# Fitting a minibinder to a Borreliaceae cytosolic protein

The surface this binder covers is largely helical, mixing nonpolar side chains with lysines and flanking loops. It belongs to a cytosolic protein from Borreliaceae, possibly a single domain of it. All structures and outcomes here are unverified computational predictions.

Target: MRQEKTSKMPFNKVVDRRLKVFWVIQKLQHNYFKNKKKYSLKNVVMMVNSILEKKGFKTVTKRTIQSDIKNFEEIGLLKTNFNPLGKNNGSFTYYIINKTLEKIANKAISKTYFIQKKKT

Starting binder, 90 residues: NEEEEERRRKRRFIIFIIIFLAAFIVDTIDIDASEEEVDRLVAKMDRTESVEEVIQIFVEFLKENASDDETREYIGEAEEFAEDILEELQ

This is the structural model for those sequences.
Amino acid sequence: MRQEKTSKMPFNKVVDRRLKVFWVIQKLQHNYFKNKKKYSLKNVVMMVNSILEKKGFKTVTKRTIQSDIKNFEEIGLLKTNFNPLGKNNGSFTYYIINKTLEKIANKAISKTYFIQKKKT
Amino acid sequence: NEEEEERRRKRRFIIFIIIFLAAFIVDTIDIDASEEEVDRLVAKMDRTESVEEVIQIFVEFLKENASDDETREYIGEAEEFAEDILEELQ
Repeated sequence: MRQEKTSKMPFNKVVDRRLKVFWVIQKLQHNYFKNKKKYSLKNVVMMVNSILEKKGFKTVTKRTIQSDIKNFEEIGLLKTNFNPLGKNNGSFTYYIINKTLEKIANKAISKTYFIQKKKT
Repeated sequence: NEEEEERRRKRRFIIFIIIFLAAFIVDTIDIDASEEEVDRLVAKMDRTESVEEVIQIFVEFLKENASDDETREYIGEAEEFAEDILEELQ
């Protein structure tokens, strides 16, 4: 899903940031499941901050993004999964998005795009 | 109990979606509220535990800051979407 480029400063920075966090996690999870490309929280933070910088916004800390992810866990939108990499290889963390709730969230994102389109 | 906790989680998810839609609607319709007034609106909605109350808070905000037919239309669309979500979640 791609948003129109005409947007100005977001009405609420927390809401906008959480949308970016969700979108980044969707992309990383898709790439992990499709192409076996592992990722970490560091990748989530880097990608979100890259988007923020391109839009002219201040970057945020790892702790801020962890708080966003915790909120998504609390409402059931995703959960954290730990996958061991075998003996002596440690593990990695990835997120599993609730498919039913993801569908609803994607509908809400599409609705906002439709509303903005009507105004233009 | 586990059934009640699941119901609460679903309610919190719905409120999360309503806040998201409200924030985007406010950004789209160019209302005269200040950034601080909008931050207070979002914080107030986020503290609320009732879907009905969250919607009422948003409706009251729009009545104070917007009055045209387009604004009323968007409130109606948001309410319909929230009802559809409740039905999908059982």

Each step alters the working design, the best so far. Swapped residues are the binder's; their contact partners are the target's.

## p.Phe20Glu, p.Val26Leu, p.Glu35Asp

Problem: In helix 1, Phe20 nestles against Val15, Leu19, Ala108, Ile109 and Thr112, and Val26 against Phe11. Helix 2's Glu35 grazes Lys13. Might these swaps wreck binding?

Solution: Yes, predicted binding worsens greatly, with no reliable pose. Burying glutamate's charge among nonpolar residues is a likely cause.

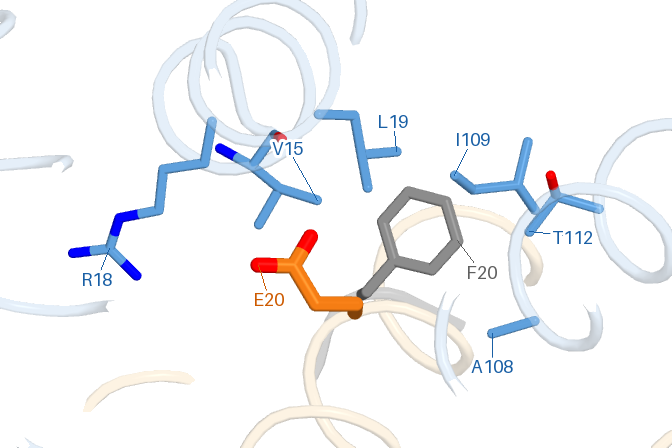
p.Phe20Glu near target Leu19 and Ile109, with the old side chain gray, the new orange and target residues blue. In every panel, a dashed line is a polar contact in that particular model; a bond that most other predictions lack is treated as absent in the text.

## p.Phe13Tyr, p.Phe16Tyr, p.Glu77Lys

Problem: Helix 1's Phe13 touches Ile75, Leu101 and Ile104; Phe16 touches Phe72 and Ile75. Helix 4's Glu77 pairs with Lys118. Any binding penalty?

Solution: Yes, a large predicted penalty, and placement becomes uncertain. Buried hydroxyls or repulsion between lysines could be responsible.

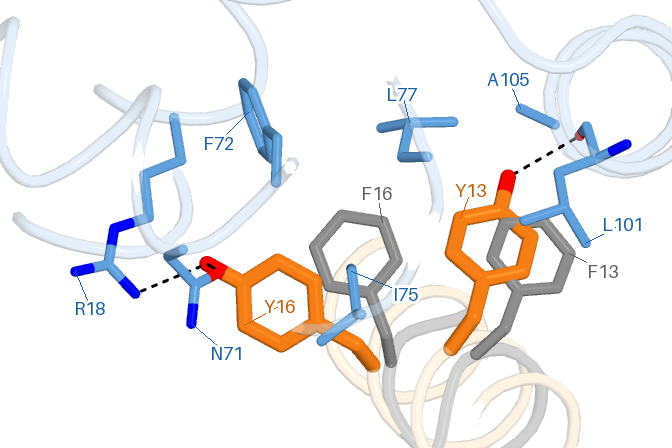
p.Phe13Tyr and p.Phe16Tyr near target Phe72, Ile75 and Leu101.

## p.Asp30Gln, p.Glu88Trp

Problem: Loop residue Asp30 has no steady partner. Helix 4's Glu88 touches Ile104 and salt-bridges Lys107. Does this variant bind worse than the working design?

Solution: Yes, far worse in prediction, without a trustworthy pose. Tryptophan cannot keep the salt bridge and may crowd this edge.

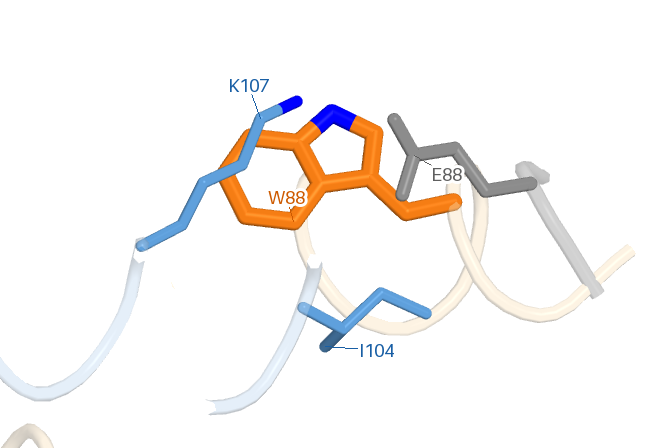
p.Glu88Trp, overlaid on the earlier pose, near target Ile104 and Lys107.

## p.Phe16Ala, p.Asp27Val

Problem: Phe16 covers Phe72 and Ile75, while Asp27, further along helix 1, meets Phe11. What do these swaps do to binding?

Solution: They sharply weaken predicted binding, leaving the pose unresolved. Alanine probably leaves a hollow where the ring sat.

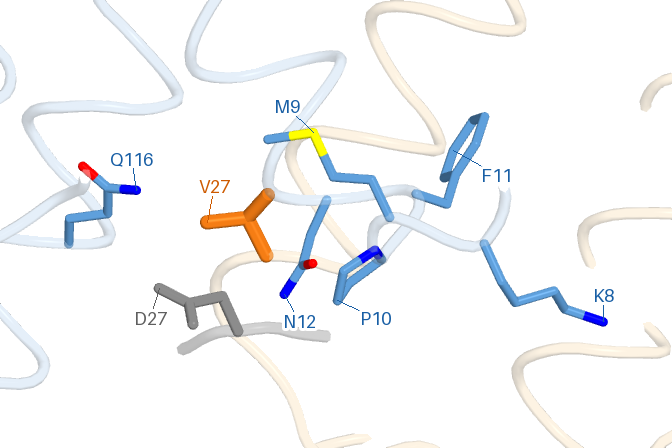
p.Asp27Val near target Phe11 and Asn12.

## p.Phe20Lys, p.Asp39Asn

Problem: Phe20 occupies the patch around Leu19, and helix 2's Asp39 hydrogen-bonds to Asn12. Is this change neutral?

Solution: No, it is predicted to be very detrimental, with no dependable pose. Both charges have now fared badly at position 20, suggesting a nonpolar requirement.

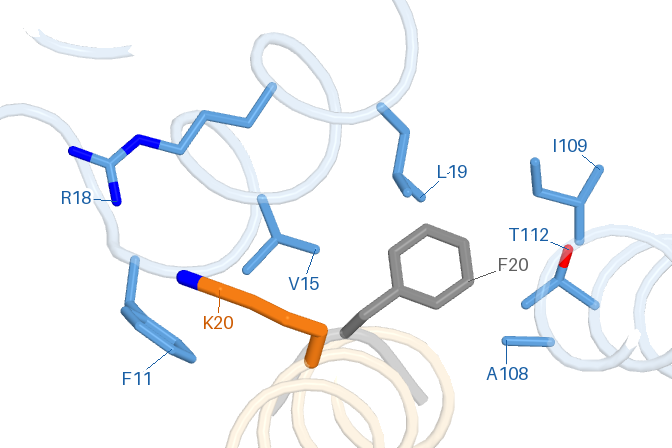
p.Phe20Lys near target Val15, Leu19 and Ile109.

## p.Ala23Val, p.Phe81Met

Problem: Helix 1's Ala23 abuts Phe11 and Val15; helix 4's Phe81 rests on Lys107 and Ala108. Should we worry about binding?

Solution: Yes, predicted binding falls steeply and the pose is doubtful. Valine may crowd alanine's niche, though methionine's flexibility could also matter.

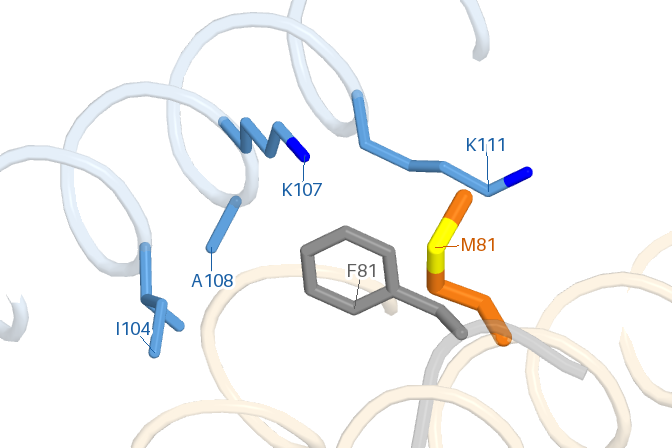
p.Phe81Met, overlaid on the earlier pose, near target Lys107 and Ala108.

## p.Arg9Leu, p.Glu35Tyr

Problem: Arg9, early in helix 1, leans on Ile75 and Gly76; Glu35 brushes Lys13. Is there a binding penalty?

Solution: Yes, a penalty is predicted. No convincing pose emerges, so the contacts cannot explain it.

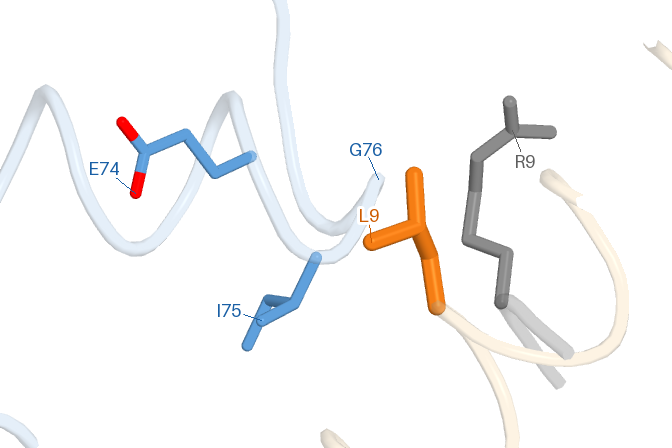
p.Arg9Leu near target Glu74, Ile75 and Gly76.

## p.Arg9Ala, p.Leu21Ile, p.Phe24Ile

Problem: Along helix 1, Arg9 meets Ile75 and Gly76, Leu21 meets Ala108 and Lys111, and Phe24 meets Thr112 and Gln116. Is this variant a poorer binder?

Solution: No, predicted binding is comparable, and the starting design stays. Ala9 keeps Ile75, Ile21 keeps Ala108, and Ile24 keeps both partners, apparently preserving enough packing.

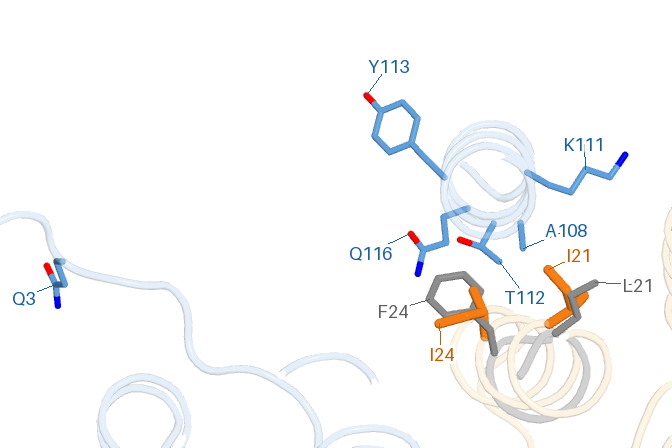
p.Phe24Ile and p.Leu21Ile near target Ala108, Thr112 and Gln116.

## p.Phe20Ile, p.Leu41Phe

Problem: Phe20 spans the patch from Val15 to Thr112; helix 2's Leu41 has no lasting target contact. What happens to binding?

Solution: Predicted binding strengthens, and both swaps carry forward. Ile20 retains only Leu19, but Phe41 and binder Ala22 reach Phe11. Enclosing that ring may outweigh the lost packing.

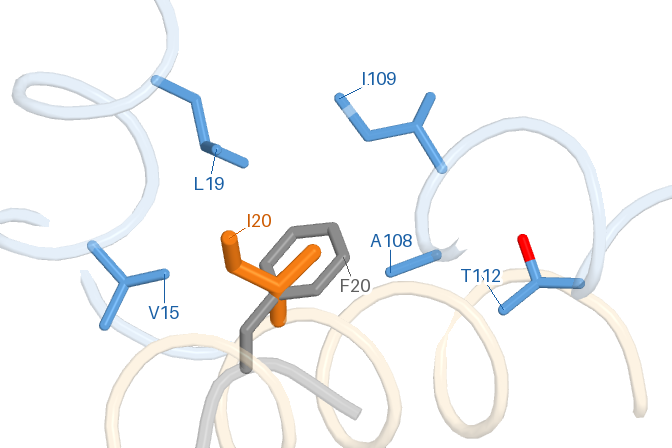
p.Phe20Ile near target Val15, Leu19 and Ile109.

## p.Phe13Tyr, p.Asp27Thr, p.Thr28Leu

Problem: In helix 1, Phe13 contacts Ile75, Leu101 and Ile104, Asp27 now lacks a steady partner, and Thr28 touches Gln116. Are these swaps neutral?

Solution: No, they are predicted to do great harm, leaving placement unclear. Tyr13 recurs in a poor variant, again implicating its hydroxyl.

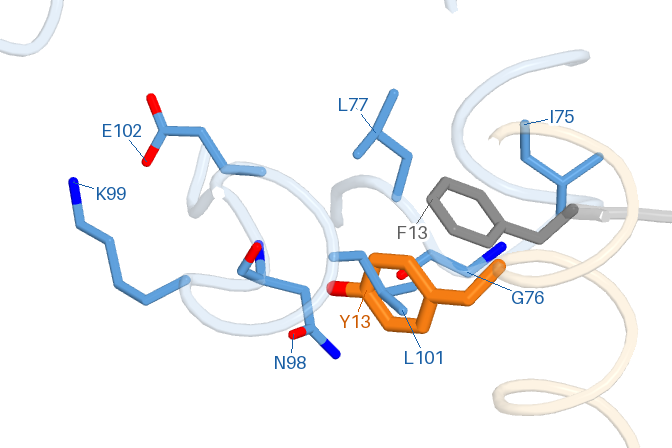
p.Phe13Tyr, overlaid on the earlier pose, near target Ile75 and Leu101.

## p.Ile19Gln, p.Asp30Ala, p.Phe41Val

Problem: Helix 1's Ile19 presses on Val15, Asp30 is unpartnered, and Phe41 meets Phe11. Could these swaps damage binding?

Solution: Yes, binding is predicted to worsen. Gln19 only skims Val15, Val41 loses Phe11, and Ala30 stays unengaged. Lost nonpolar packing probably outweighs gains elsewhere.

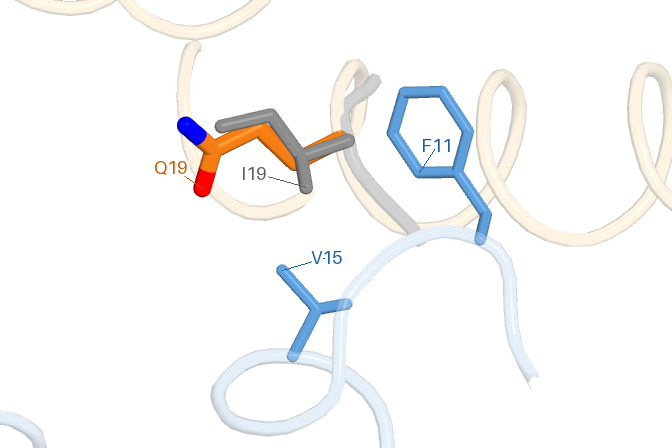
p.Ile19Gln near target Phe11 and Val15.

## p.Asp27Ala, p.Tyr74Arg

Problem: Asp27 holds no steady contact, and helix 4's Tyr74 grazes Ile115. Any cost to binding?

Solution: Yes, a cost is predicted. Ala27 brushes Met9 and Asn12, and binder Ala22 loses Phe11. Arg74 approaches Lys118 and Lys119, which may repel it.

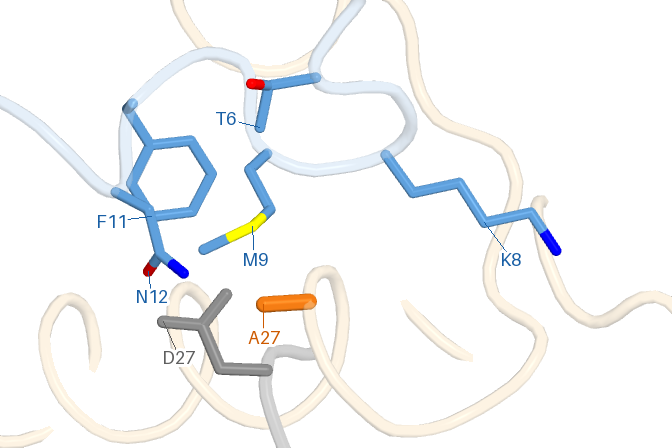
p.Asp27Ala near target Met9 and Asn12.

## p.Ile17Leu, p.Phe24Ile, p.Tyr74Lys

Problem: Helix 1's Ile17 sits against Ile104, Ala105 and Ala108, Phe24 against Leu19 and Thr112; Tyr74 skims Ile115. Is this variant worse than the working design?

Solution: Yes, worse in predicted binding. Ile24 engages Phe11, Thr112 and Ile115, but Leu17 loosens, Lys74 finds no partner, and helix 4 loses packing. Leucine's different branching may fit poorly.

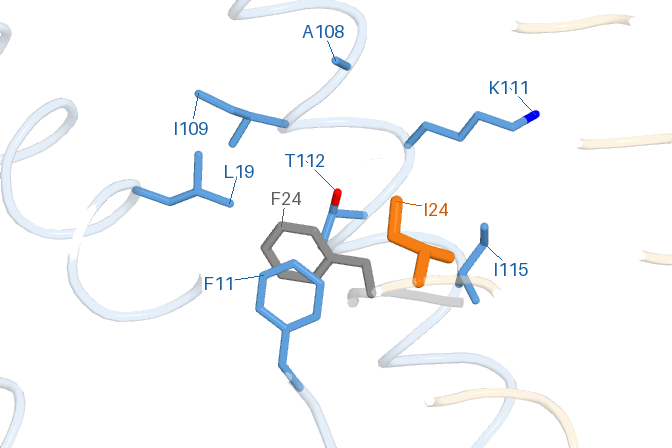
p.Phe24Ile near target Phe11, Thr112 and Ile115.

## p.Phe16Ser, p.Ile29Gln

Problem: Phe16 lies against Phe72, Ile75 and Leu77; Ile29, ending helix 1, has no regular partner. How does binding respond?

Solution: Predicted binding weakens greatly. Ser16 only grazes Ile75, and Gln29 brushes Ile115 and Lys119. Like alanine, serine probably underfills the pocket.

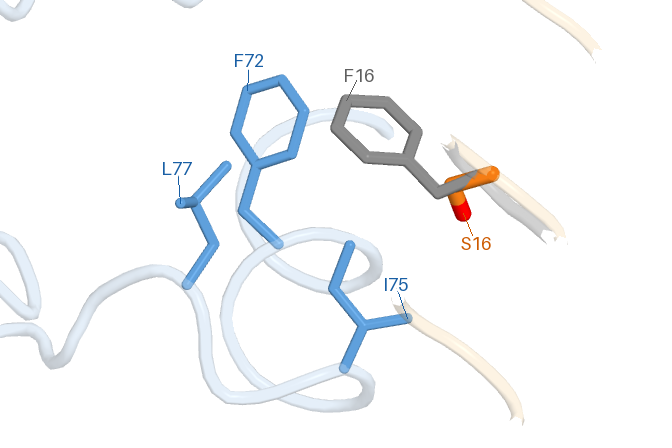
p.Phe16Ser near target Phe72, Ile75 and Leu77.

## p.Arg12Lys, p.Ile29Leu

Problem: Helix 1's Arg12 salt-bridges Glu74 and touches Ile75, while Ile29 is unengaged. Is this pair neutral?

Solution: No, it is predicted to be beneficial, and both swaps are kept. Lys12 retains only Ile75, Leu29 remains unengaged, and binder Asp30 gains a salt bridge to Lys8. These contacts do not clearly explain the improvement.

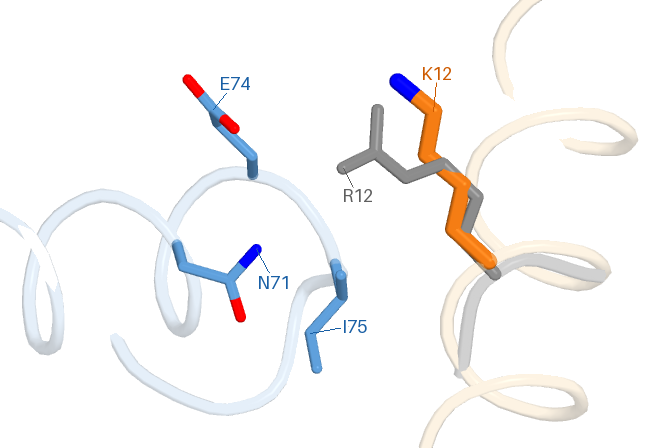
p.Arg12Lys near target Glu74 and Ile75.

## p.Ala23Met, p.Asp27Arg

Problem: Ala23 tucks against Phe11, and Asp27 lacks a stable partner. Is there reason to fear for binding?

Solution: Yes, predicted binding worsens. Met23 touches Phe11 and Asn12, and Arg27 reaches Met9, but the binder shifts and loses its Lys8 salt bridge. As with valine, position 23 may be overfilled.

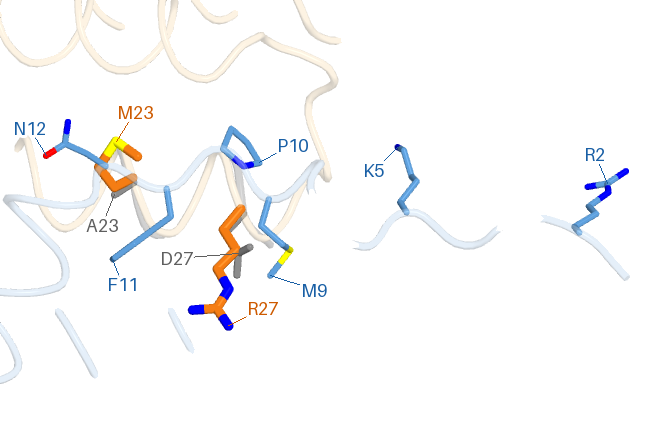
p.Asp27Arg and p.Ala23Met near target Met9, Phe11 and Asn12.

## p.Phe24Ile, p.Asp27Arg, p.Phe81Ile

Problem: Phe24 contacts Leu19 and Ile109, Asp27 nothing consistently, and Phe81 contacts Lys107, Ala108 and Lys111. Do these swaps carry a penalty?

Solution: None; a bonus is predicted, and all carry forward. Ile24 meets Ile109, Thr112 and Tyr113; Ile81 meets Ala108, Lys111, Thr112 and Ile115; Arg27 brushes the target's N-terminus. Smaller side chains may seat the helices better, though Ile24 and Arg27 have also appeared in poorer variants.

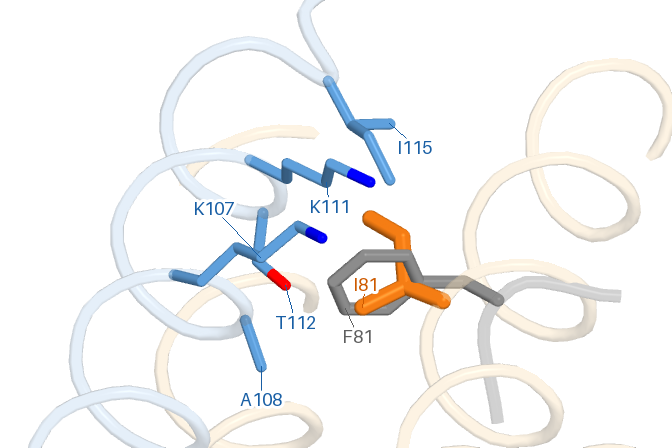
p.Phe81Ile near target Ala108, Lys111 and Thr112.

## p.Phe16Trp, p.Thr28Gln

Problem: Phe16 contacts Phe72, Ile75 and Leu77, and Thr28 hydrogen-bonds to Ile115's backbone. Is this variant the weaker binder?

Solution: No, it is predicted to bind better, and both swaps stay. Trp16 additionally reaches Phe22. Gln28 bonds to the backbones of Tyr113 and Ile115 and lies against Tyr113. Fuller packing and added hydrogen bonding may both contribute.

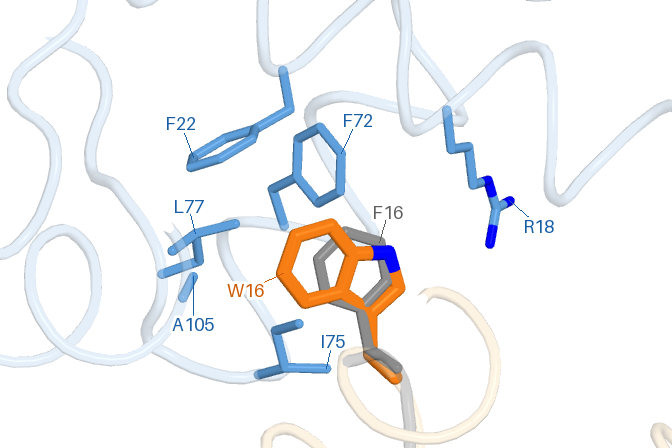
p.Phe16Trp near target Phe22, Phe72, Ile75 and Leu77.

## The resulting design and its target

This last variant is the best overall, with a confidently modelled interface and far better predicted binding than the start.

Final binder: NEEEEERRRKRKFIIWIIIILAAIIVRQLDIDASEEEVDRFVAKMDRTESVEEVIQIFVEFLKENASDDETREYIGEAEEIAEDILEELQ

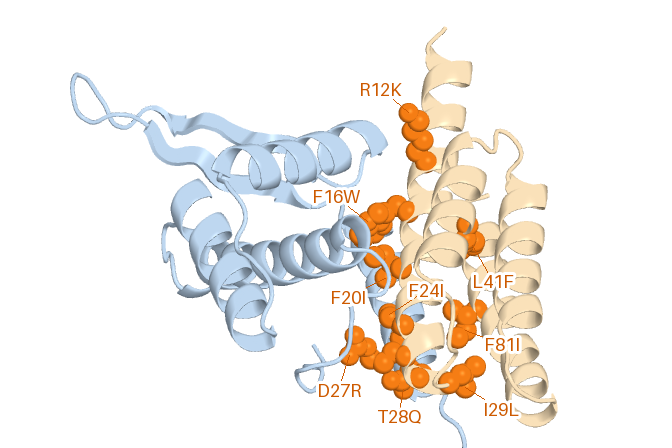
The final complex, with the target pale blue, the binder pale orange and changed side chains as orange spheres.

Because swaps always come in groups, individual credit remains an inference. The predictions favor a nonpolar face on binder helix 1: phenylalanine at 13, a large aromatic such as tryptophan at 16, and isoleucines at 17, 19, 20 and 24. They also favor surrounding target Phe11 with a small Ala23 and an aromatic Phe41, and laying binder Ile81 against target Ala108. At the rim, binder Gln28 bonds to the target's backbone, while Asp30 and Glu88 pair with target lysines.

The same predictions discourage charge at binder position 20, small residues at 16, tyrosine at 13 or 16, extra bulk at 23, and positive charge at 74 or 77 beside the target's lysine-rich tail.